Mutating a nanobody against a bacterial addiction module antidote protein

The nanobody in this study covers a mostly helical surface of a bacterial addiction module antidote protein. The patch runs from a group of aromatic side chains, across small alanines, to an edge rich in glutamate and aspartate.

Target sequence: MTSRSHDEWLREQLASDHEFMVEYLQAAFEESDTEDELLLALRAVVEAKGISKVAKTSGVKRESLSRALSPGGNPTLHTLAGVFKTLGLKISVHDAQGNDHDHPIMA

Starting nanobody: DVQLVESGGGVVQPGGSLRLSCVASGYRIILFDMGWYRQAPGKEREKVAHIAGSGDTDYADSAKGRFTISRDESKNTVYLQMNSLRPEDTAAYYCRAELPAVGRDYWGQGTLVTVSS

Predicted complex (target, then binder):
């Protein structure tokens, strides 16, 4: 269940809490079944940071970034790399068999 | 990988209390919108209570004033405190987690609550 105040809360967390943003994207990458689900999560982060600001810092036009992150979008690796760099993130690769998930959840 | 494990169900007399627990794994509980649902024999599953990532709560009319949803982030657990229980509260109770990042739902296997009249 979501509401306008909850959507505003999420936007604020994504914009102001770097660790929350990282965990949000990590969960999206781990739990998504489709590219559109990944684009949804990345779009939420980019919108929270400001799509015009992210586009400018990433070296792409705002309209191009907005279109790339919409349903059915197909961002280039160049665009994604620019966005991740702008967000202060690095891409890494893990074994899909779940070996990196042996650590317990902090309770 | 998200798993939800409910506990705390049982048999209780009318007017009694129970506390249900739902332990989540995989991610911190604040990444989810969490809820409790119930299903009585021969009826549709219905919402009982929700707690958003923000901590905002919402209750079905049948639960207001008697049930309290809460969470403990340090234990990655959501609770449903049920007071003033009635025979019509008899049902299987299910924990639900929604991950807003991808719009995906996860369900526990349920815990049975029986309120004997």
């Amino acid at each position: 269940m979501t509401s306008r105040s909850h959507d505003e809360w999420l936007r604020e967390q994504l914009a102001s809490d770097h660790e929350f943003m990282v965990e949000y994207l990590q969960a999206a990458f781990e739990e998504s079944d489709t590219e559109d689900e990944l684009l949804l999560a990345l779009r939420a982060v980019v919108e929270a940071k400001g799509i015009s600001k992210v586009a400018k810092t990433s070296g792409v036009k705002r309209e191009s970034l907005s279109r790339a992150l919409s349903p059915g979008g197909n961002p280039t690796l160049h665009t994604l790399a620019g966005v991740f760099k702008t967000l202060g993130l690095k891409i890494s690769v893990h074994d899909a068999q779940g070996n990196d998930h042996d650590h317990p959840i902090m309770a | 990988d998200v798993q939800l494990v409910e506990s705390g169900g049982g048999v209780v007399q009318p007017g009694g209390s129970l506390r249900l627990s739902c332990v989540a794994s995989g991610y911190r509980i604040i990444l989810f919108d969490m809820g409790w649902y119930r299903q009585a024999p021969g009826k549709e599953r219905e919402k009982v209570a929700h707690i958003a990532g923000s901590g905002d709560t919402d209750y079905a009319d049948s639960a207001k004033g008697r049930f309290t949803i809460s969470r403990d982030e340090s234990k990655n657990t959501v609770y449903l405190q049920m007071n003033s229980l009635r025979p019509e509260d008899t049902a299987a109770y299910y924990c639900r987690a929604e991950l807003p990042a991808v719009g995906r739902d996860y369900w526990g296997q349920g815990t049975l609550v029986t309120v004997s009249s």

All structures here are predicted, and every verdict on binding is computed from their interfaces rather than measured. Residues are numbered sequentially along each chain, without an antibody numbering scheme. Each trial mutates the template, meaning the best binder so far, in its binding loops CDR1, CDR2 or CDR3.

Problem 1. Valine 102 in the binder's CDR3 rests against target Ala28, Ser32 and Glu37. What follows from mutating valine 102 to arginine?

Solution. The mutant scores far below the template, which is kept. No reliable bound arrangement emerges. Although acidic target residues lie nearby, arginine may be too long for the space that valine occupies.

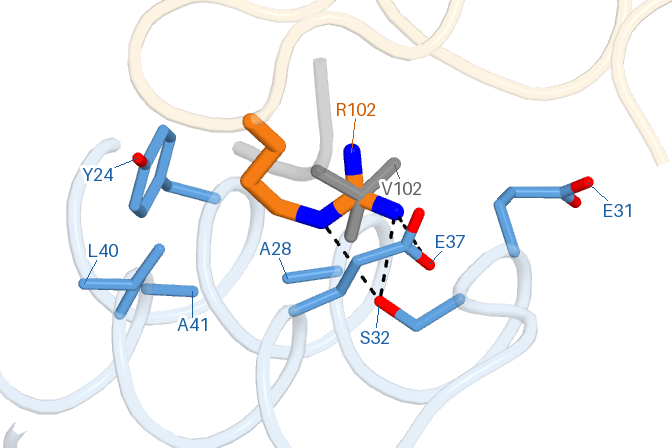
Valine 102 to arginine, with the old side chain gray, the new one orange, and target residues including Ala28, Ser32 and Glu37 blue. Here and below, any dashes link polar atoms that lie close in one sampled model; the text goes by what most predictions agree on, which may be fewer bonds.

Problem 2. This trial combines histidine 50 to phenylalanine, glycine 53 to tyrosine and valine 102 to threonine. In CDR2, His50 has no lasting target contact and Gly53 grazes target Trp9, while Val102 meets target Ala28, Ser32 and Glu37. How does the combination fare?

Solution. It underperforms in silico and is dropped. The binder cannot be placed with confidence, so contacts offer no explanation, and no single mutation can be blamed.

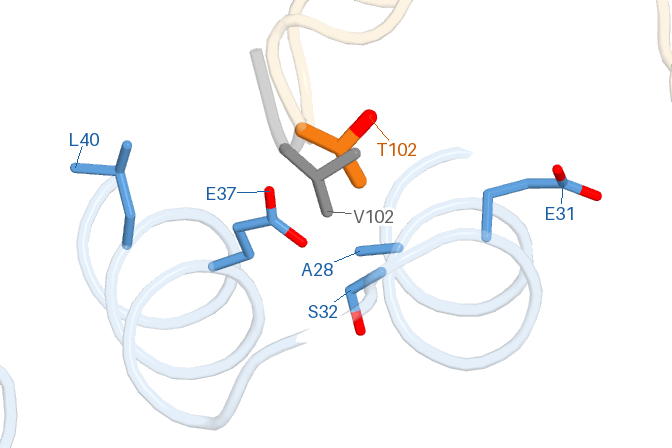
Valine 102 to threonine beside target Ala28, Glu31, Ser32 and Glu37.

Problem 3. CDR3 receives glutamate 98 to aspartate, proline 100 to isoleucine and arginine 104 to lysine. Glu98 has no steady partner, and Pro100 only brushes target Tyr24. Arg104 hydrogen-bonds to the backbone of target Glu31 and forms salt bridges with target Asp33 and Glu37. What is the effect?

Solution. The set is predicted to improve binding, and all three mutations enter the template. Binder Ile100 lies against target Trp9 and Leu10, Lys104 forms a salt bridge with target Glu31, and Asp98 stays uninvolved. The binder's Arg28 gains a backbone hydrogen bond to target Glu23, while its Asp1 loses one to target Glu31. The new hydrophobic packing is a plausible source of the gain, but the trial does not isolate it.

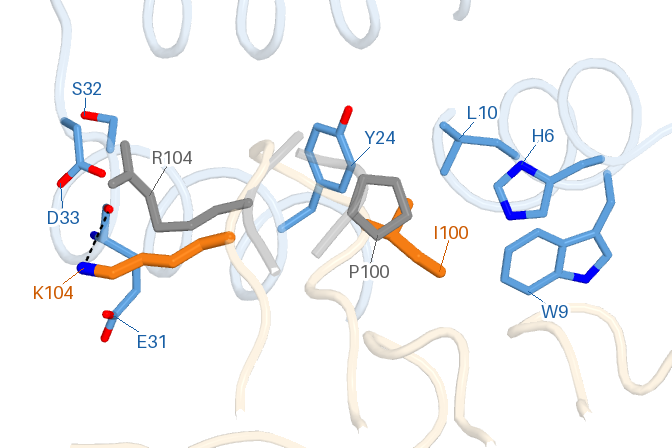
Arginine 104 to lysine and proline 100 to isoleucine, with target Trp9, Leu10, Glu31 and Asp33.

Problem 4. Binder Ile30 touches target Trp9 and Phe20, Leu99 touches target Ala27 and Glu31, and Ala101 touches target Tyr24 and Ala28. What comes of isoleucine 30 to glutamate, leucine 99 to glutamate and alanine 101 to leucine?

Solution. They are predicted to impair binding severely, and the template stands. With no trustworthy model of the complex, the reasons are conjecture: the mutations could put charge against aromatic rings, acid beside acid, and bulk in a tight space.

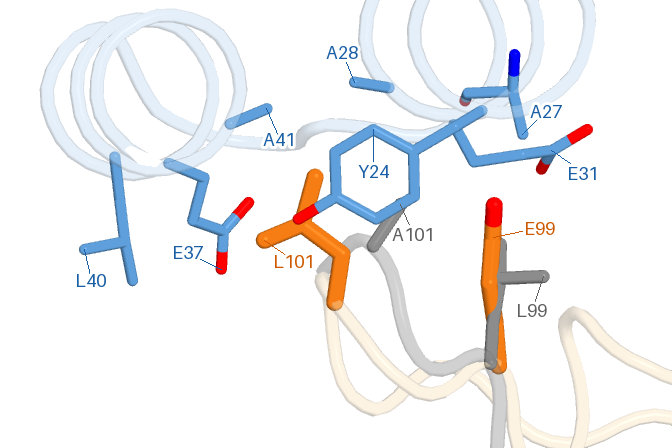
Alanine 101 to leucine and leucine 99 to glutamate, near target Tyr24, Ala27, Ala28 and Glu31.

Problem 5. The mutations are tyrosine 27 to tryptophan, alanine 52 to leucine and leucine 99 to threonine. Tyr27 in CDR1 lies on target Glu23, Ala27 and Glu31, hydrogen-bonding to the last. Ala52 skims target His6, and Leu99 meets target Ala27 and Glu31. Where does this variant rank?

Solution. It scores below the template and is set aside. Binder Trp27 spreads over target Gln26, Ala27, Glu30 and Glu31, and Leu52 reaches target His6. Trp27 and Thr99 both hydrogen-bond to target Glu31, but binder Lys104 loses its salt bridge there. That loss may outweigh the added contacts.

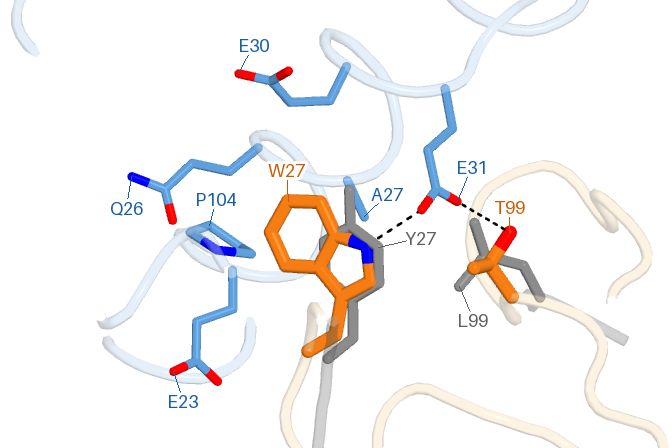
Tyrosine 27 to tryptophan and leucine 99 to threonine, facing target Gln26, Ala27, Glu30 and Glu31.

Problem 6. Binder Ser54 leans on target Trp9, Ile100 covers target Trp9 and Leu10, and Lys104 pairs with target Glu31. What happens with serine 54 to glycine, isoleucine 100 to leucine and lysine 104 to arginine?

Solution. The variant scores about level with the template, which stays. Binder Gly54 hardly reaches target Trp9, but Leu100 still presses on that ring. Arg104 bonds to the backbone of target Glu31 and forms a salt bridge with target Asp33. Similar side chains seem to do similar jobs, though opposing effects could cancel.

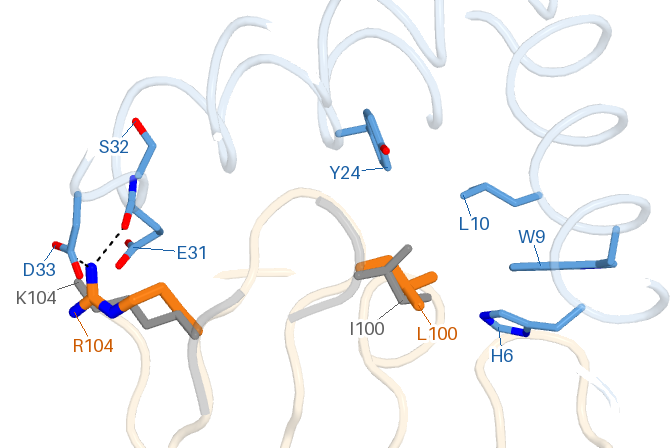
Isoleucine 100 to leucine and lysine 104 to arginine, with target Trp9, Leu10, Glu31 and Asp33.

Problem 7. Arg28 in CDR1 engages target Glu23 through packing, a salt bridge and a backbone hydrogen bond. What does arginine 28 to serine do?

Solution. Predicted binding is essentially unchanged, and the template keeps arginine. Ser28 retains only the backbone bond, and binder Ile100 trades target Leu10 for Tyr24. The salt bridge apparently adds little, as is common for charge pairs exposed to water.

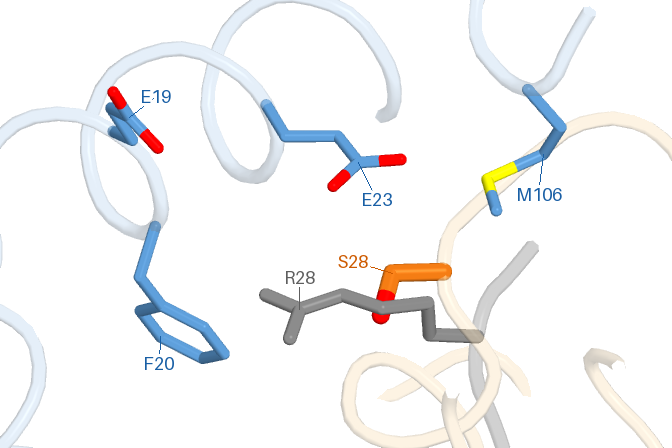
Arginine 28 to serine near target Glu19, Phe20 and Glu23.

Problem 8. This trial joins tyrosine 27 to arginine, glycine 53 to leucine and glycine 103 to tyrosine. Tyr27 contacts target Glu23, Ala27 and Glu31, while the glycines just reach target Trp9 and Glu37, respectively. How does it compare?

Solution. The combination is predicted to diminish binding and is not kept. Arg27 forms salt bridges with target Glu30 and Glu31, Leu53 meets target Trp9, and Tyr103 meets target Leu40. However, binder Ile100 comes away from target Trp9 and Leu10, perhaps displaced by Leu53.

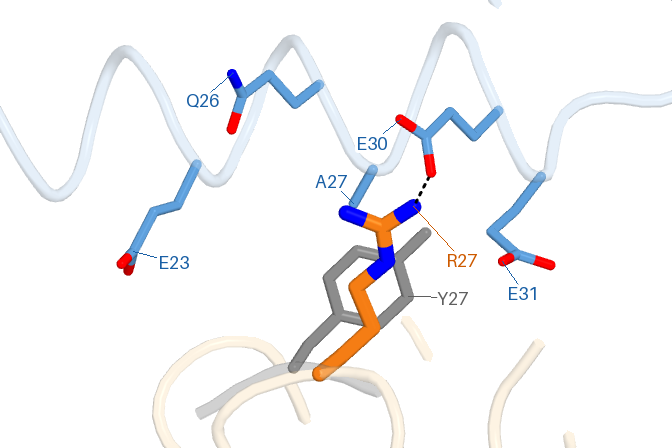
Tyrosine 27 to arginine beside target Ala27, Glu30 and Glu31.

Problem 9. In the template, Val102 sits among target Ala28, Glu31, Ser32 and Glu37. What is the result of valine 102 to methionine?

Solution. Methionine underperforms in silico, so valine stays. Met102 extends to target Ala41 but leaves Glu31. Binder Ala101 loses target Tyr24, and binder Asp1 approaches the like charge of target Glu31. The longer side chain probably disturbs the seating of the loop.

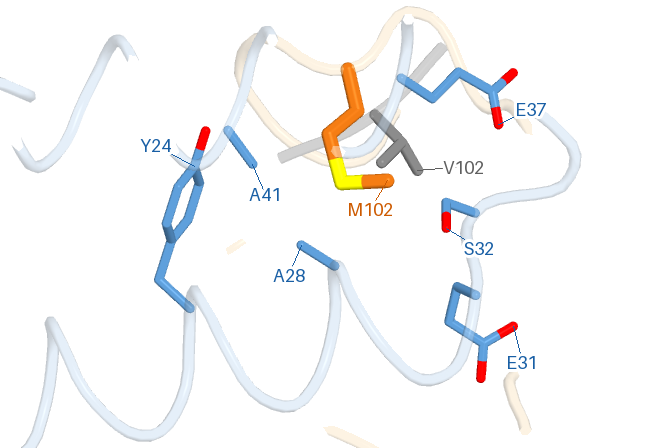
Valine 102 to methionine among target Ala28, Ser32, Glu37 and Ala41.

Problem 10. Binder Gly53 makes only glancing contact with target Trp9. How does glycine 53 to aspartate fare?

Solution. It scores below the template and is discarded. Asp53 hydrogen-bonds to target His6 and lies against Trp9, while binder Ile100 shifts from target Trp9 and Leu10 to Tyr24. This suggests that a side chain at binder position 53 competes with Ile100 for the tryptophan.

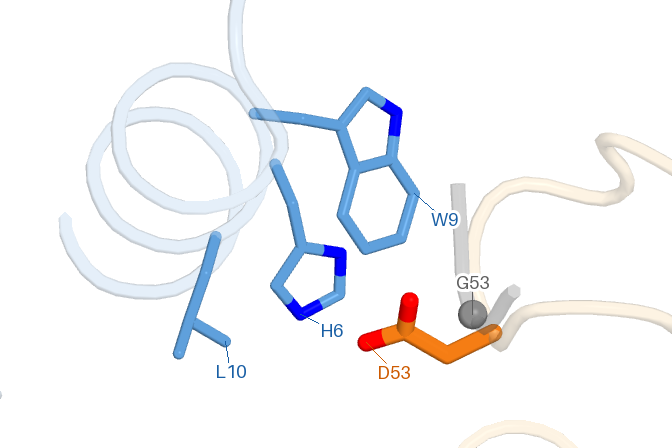
Glycine 53 to aspartate with target His6, Trp9 and Leu10.

Problem 11. Binder Tyr27 lies along target Glu23, Ala27 and Glu31, while Gly53 grazes target Trp9 and Ser54 rests on it. What follows from tyrosine 27 to arginine, glycine 53 to glutamate and serine 54 to lysine?

Solution. Together they are predicted to impair binding, leaving the template as it is. Arg27 pairs with target Glu30 and Glu31, Glu53 hydrogen-bonds to target His6, and Lys54 bonds to the backbone of target Arg4. Yet binder Ile100 again loses target Trp9 and Leu10, and binder Asp1 nears target Glu30 and Glu31. Lost packing and charge repulsion could both contribute.

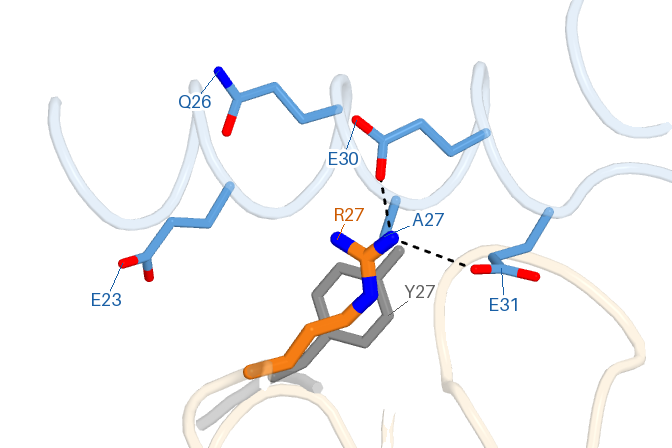
Tyrosine 27 to arginine facing target Glu23, Ala27, Glu30 and Glu31.

Problem 12. Leu31 in CDR1 nestles against target Phe20, Glu23 and Tyr24. What does leucine 31 to alanine do?

Solution. The mutant underperforms in silico, and leucine is retained. Ala31 makes no steady contact. Farther away, binder Val102 loses target Glu37 and binder Lys104 loses target Glu31. Leucine probably anchors CDR1 on the aromatic patch and so helps position CDR3.

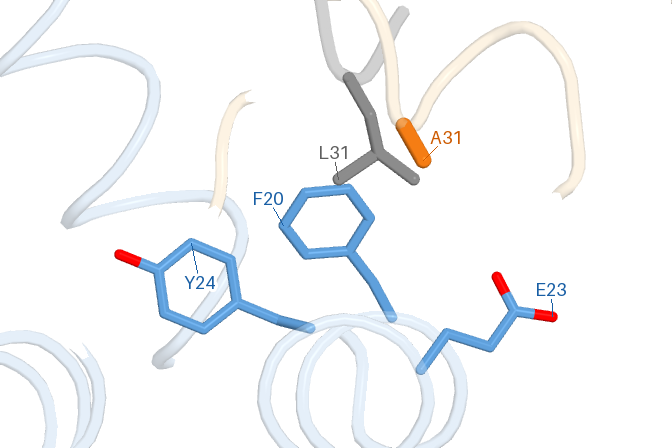
Leucine 31 to alanine opposite target Phe20, Glu23 and Tyr24.

Problem 13. Asp56 in CDR2 lightly brushes target Arg4. What is the effect of aspartate 56 to glutamate?

Solution. The two designs score about alike, so the template is unchanged. Glu56 merely skims target Ser5, and binder Ile100 exchanges target Leu10 for Tyr24. Keeping the same charge at the rim presumably alters little.

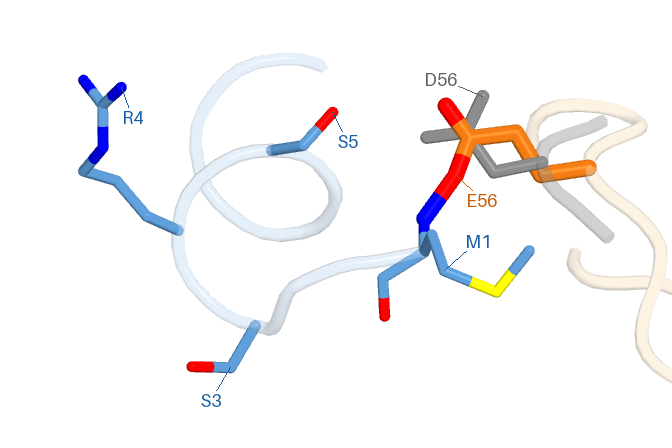
Aspartate 56 to glutamate near target Arg4 and Ser5.

Problem 14. Leu99 in CDR3 contacts target Ala27 and Glu31. How does leucine 99 to isoleucine compare?

Solution. This mutation is predicted to boost binding and joins the template. Ile99 touches only target Glu31, and binder Arg28 loses its backbone bond to target Glu23, so the contacts do not explain the gain. Isoleucine branches nearer the backbone, which might steady the loop.

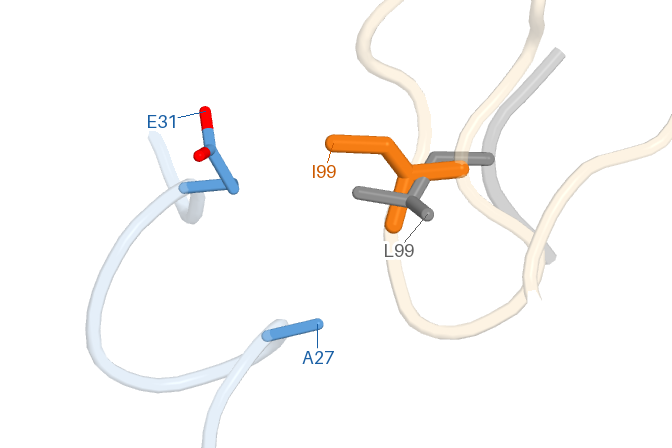
Leucine 99 to isoleucine beside target Ala27 and Glu31.

Problem 15. Ser54 in CDR2 rests on target Trp9. What comes of serine 54 to valine?

Solution. The mutant scores far below the template, and serine stays. Val54 still rests on target Trp9, and nothing in the contacts accounts for so large a drop. A branched side chain may suit this part of the loop poorly.

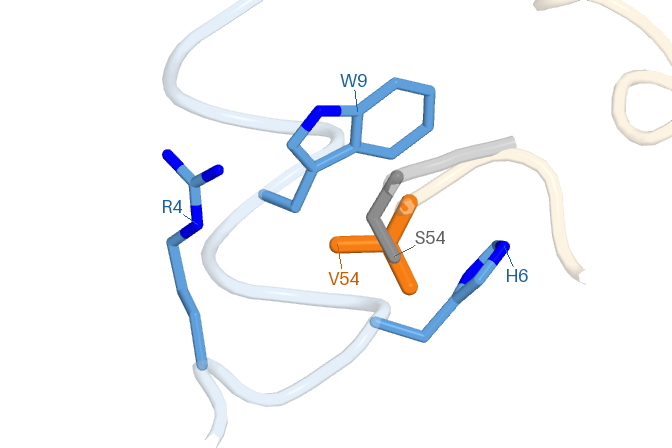
Serine 54 to valine with target Arg4, His6 and Trp9.

Problem 16. Binder Val102 touches target Ala28, Glu31, Ser32 and Glu37. What happens with valine 102 to threonine?

Solution. Threonine scores above valine and is carried forward. It keeps the contacts with target Ala28, Glu31 and Ser32 and gives up Glu37. Similar in shape to valine but bearing a hydroxyl, it may better suit these polar surroundings. The result points toward the CDR2 mutations as the trouble in trial 2, although the template differs.

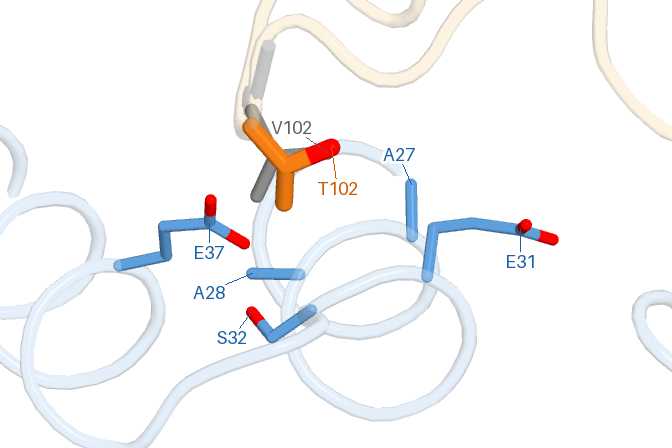
Valine 102 to threonine among target Ala28, Glu31, Ser32 and Glu37.

The best design overall scores far above the starting nanobody, with a confidently predicted interface. Its mutations all lie in CDR3: glutamate 98 to aspartate, leucine 99 to isoleucine, proline 100 to isoleucine, valine 102 to threonine and arginine 104 to lysine.

Final nanobody: DVQLVESGGGVVQPGGSLRLSCVASGYRIILFDMGWYRQAPGKEREKVAHIAGSGDTDYADSAKGRFTISRDESKNTVYLQMNSLRPEDTAAYYCRADIIATGKDYWGQGTLVTVSS

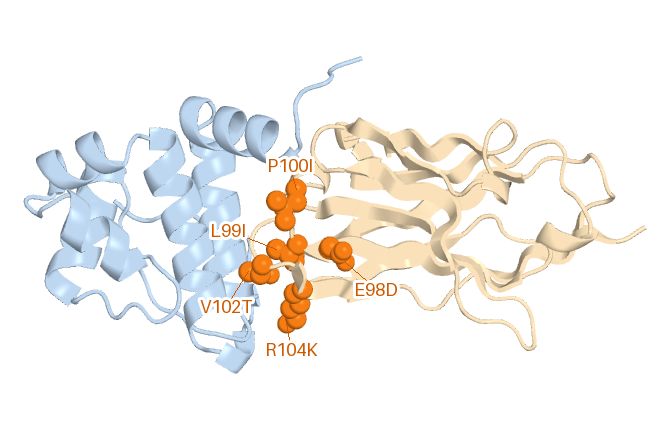
The final complex, with the target pale blue, the binder pale orange and side chains that differ from the start as orange spheres.

Against this target, the predictions favor hydrophobic cover for the aromatic patch. Binder Leu31 belongs against target Phe20 and Tyr24, flanked in the model by binder Ile30 and Ala101. Position 100 appears to suit an aliphatic side chain on target Trp9, with its contact to target Leu10 dispensable. Around target Glu31, the favored design places hydrogen bonds from binder Tyr27 and Tyr106, packing from Ile99 and a positive charge from Lys104. Position 102 does best with a compact side chain, threonine above all those tried.

The predictions also favor keeping binder Gly53 and Ser54. They argue against long side chains at 102, valine at 54, alanine at 31, and added contacts that come at the price of pulling Ile100 off target Trp9.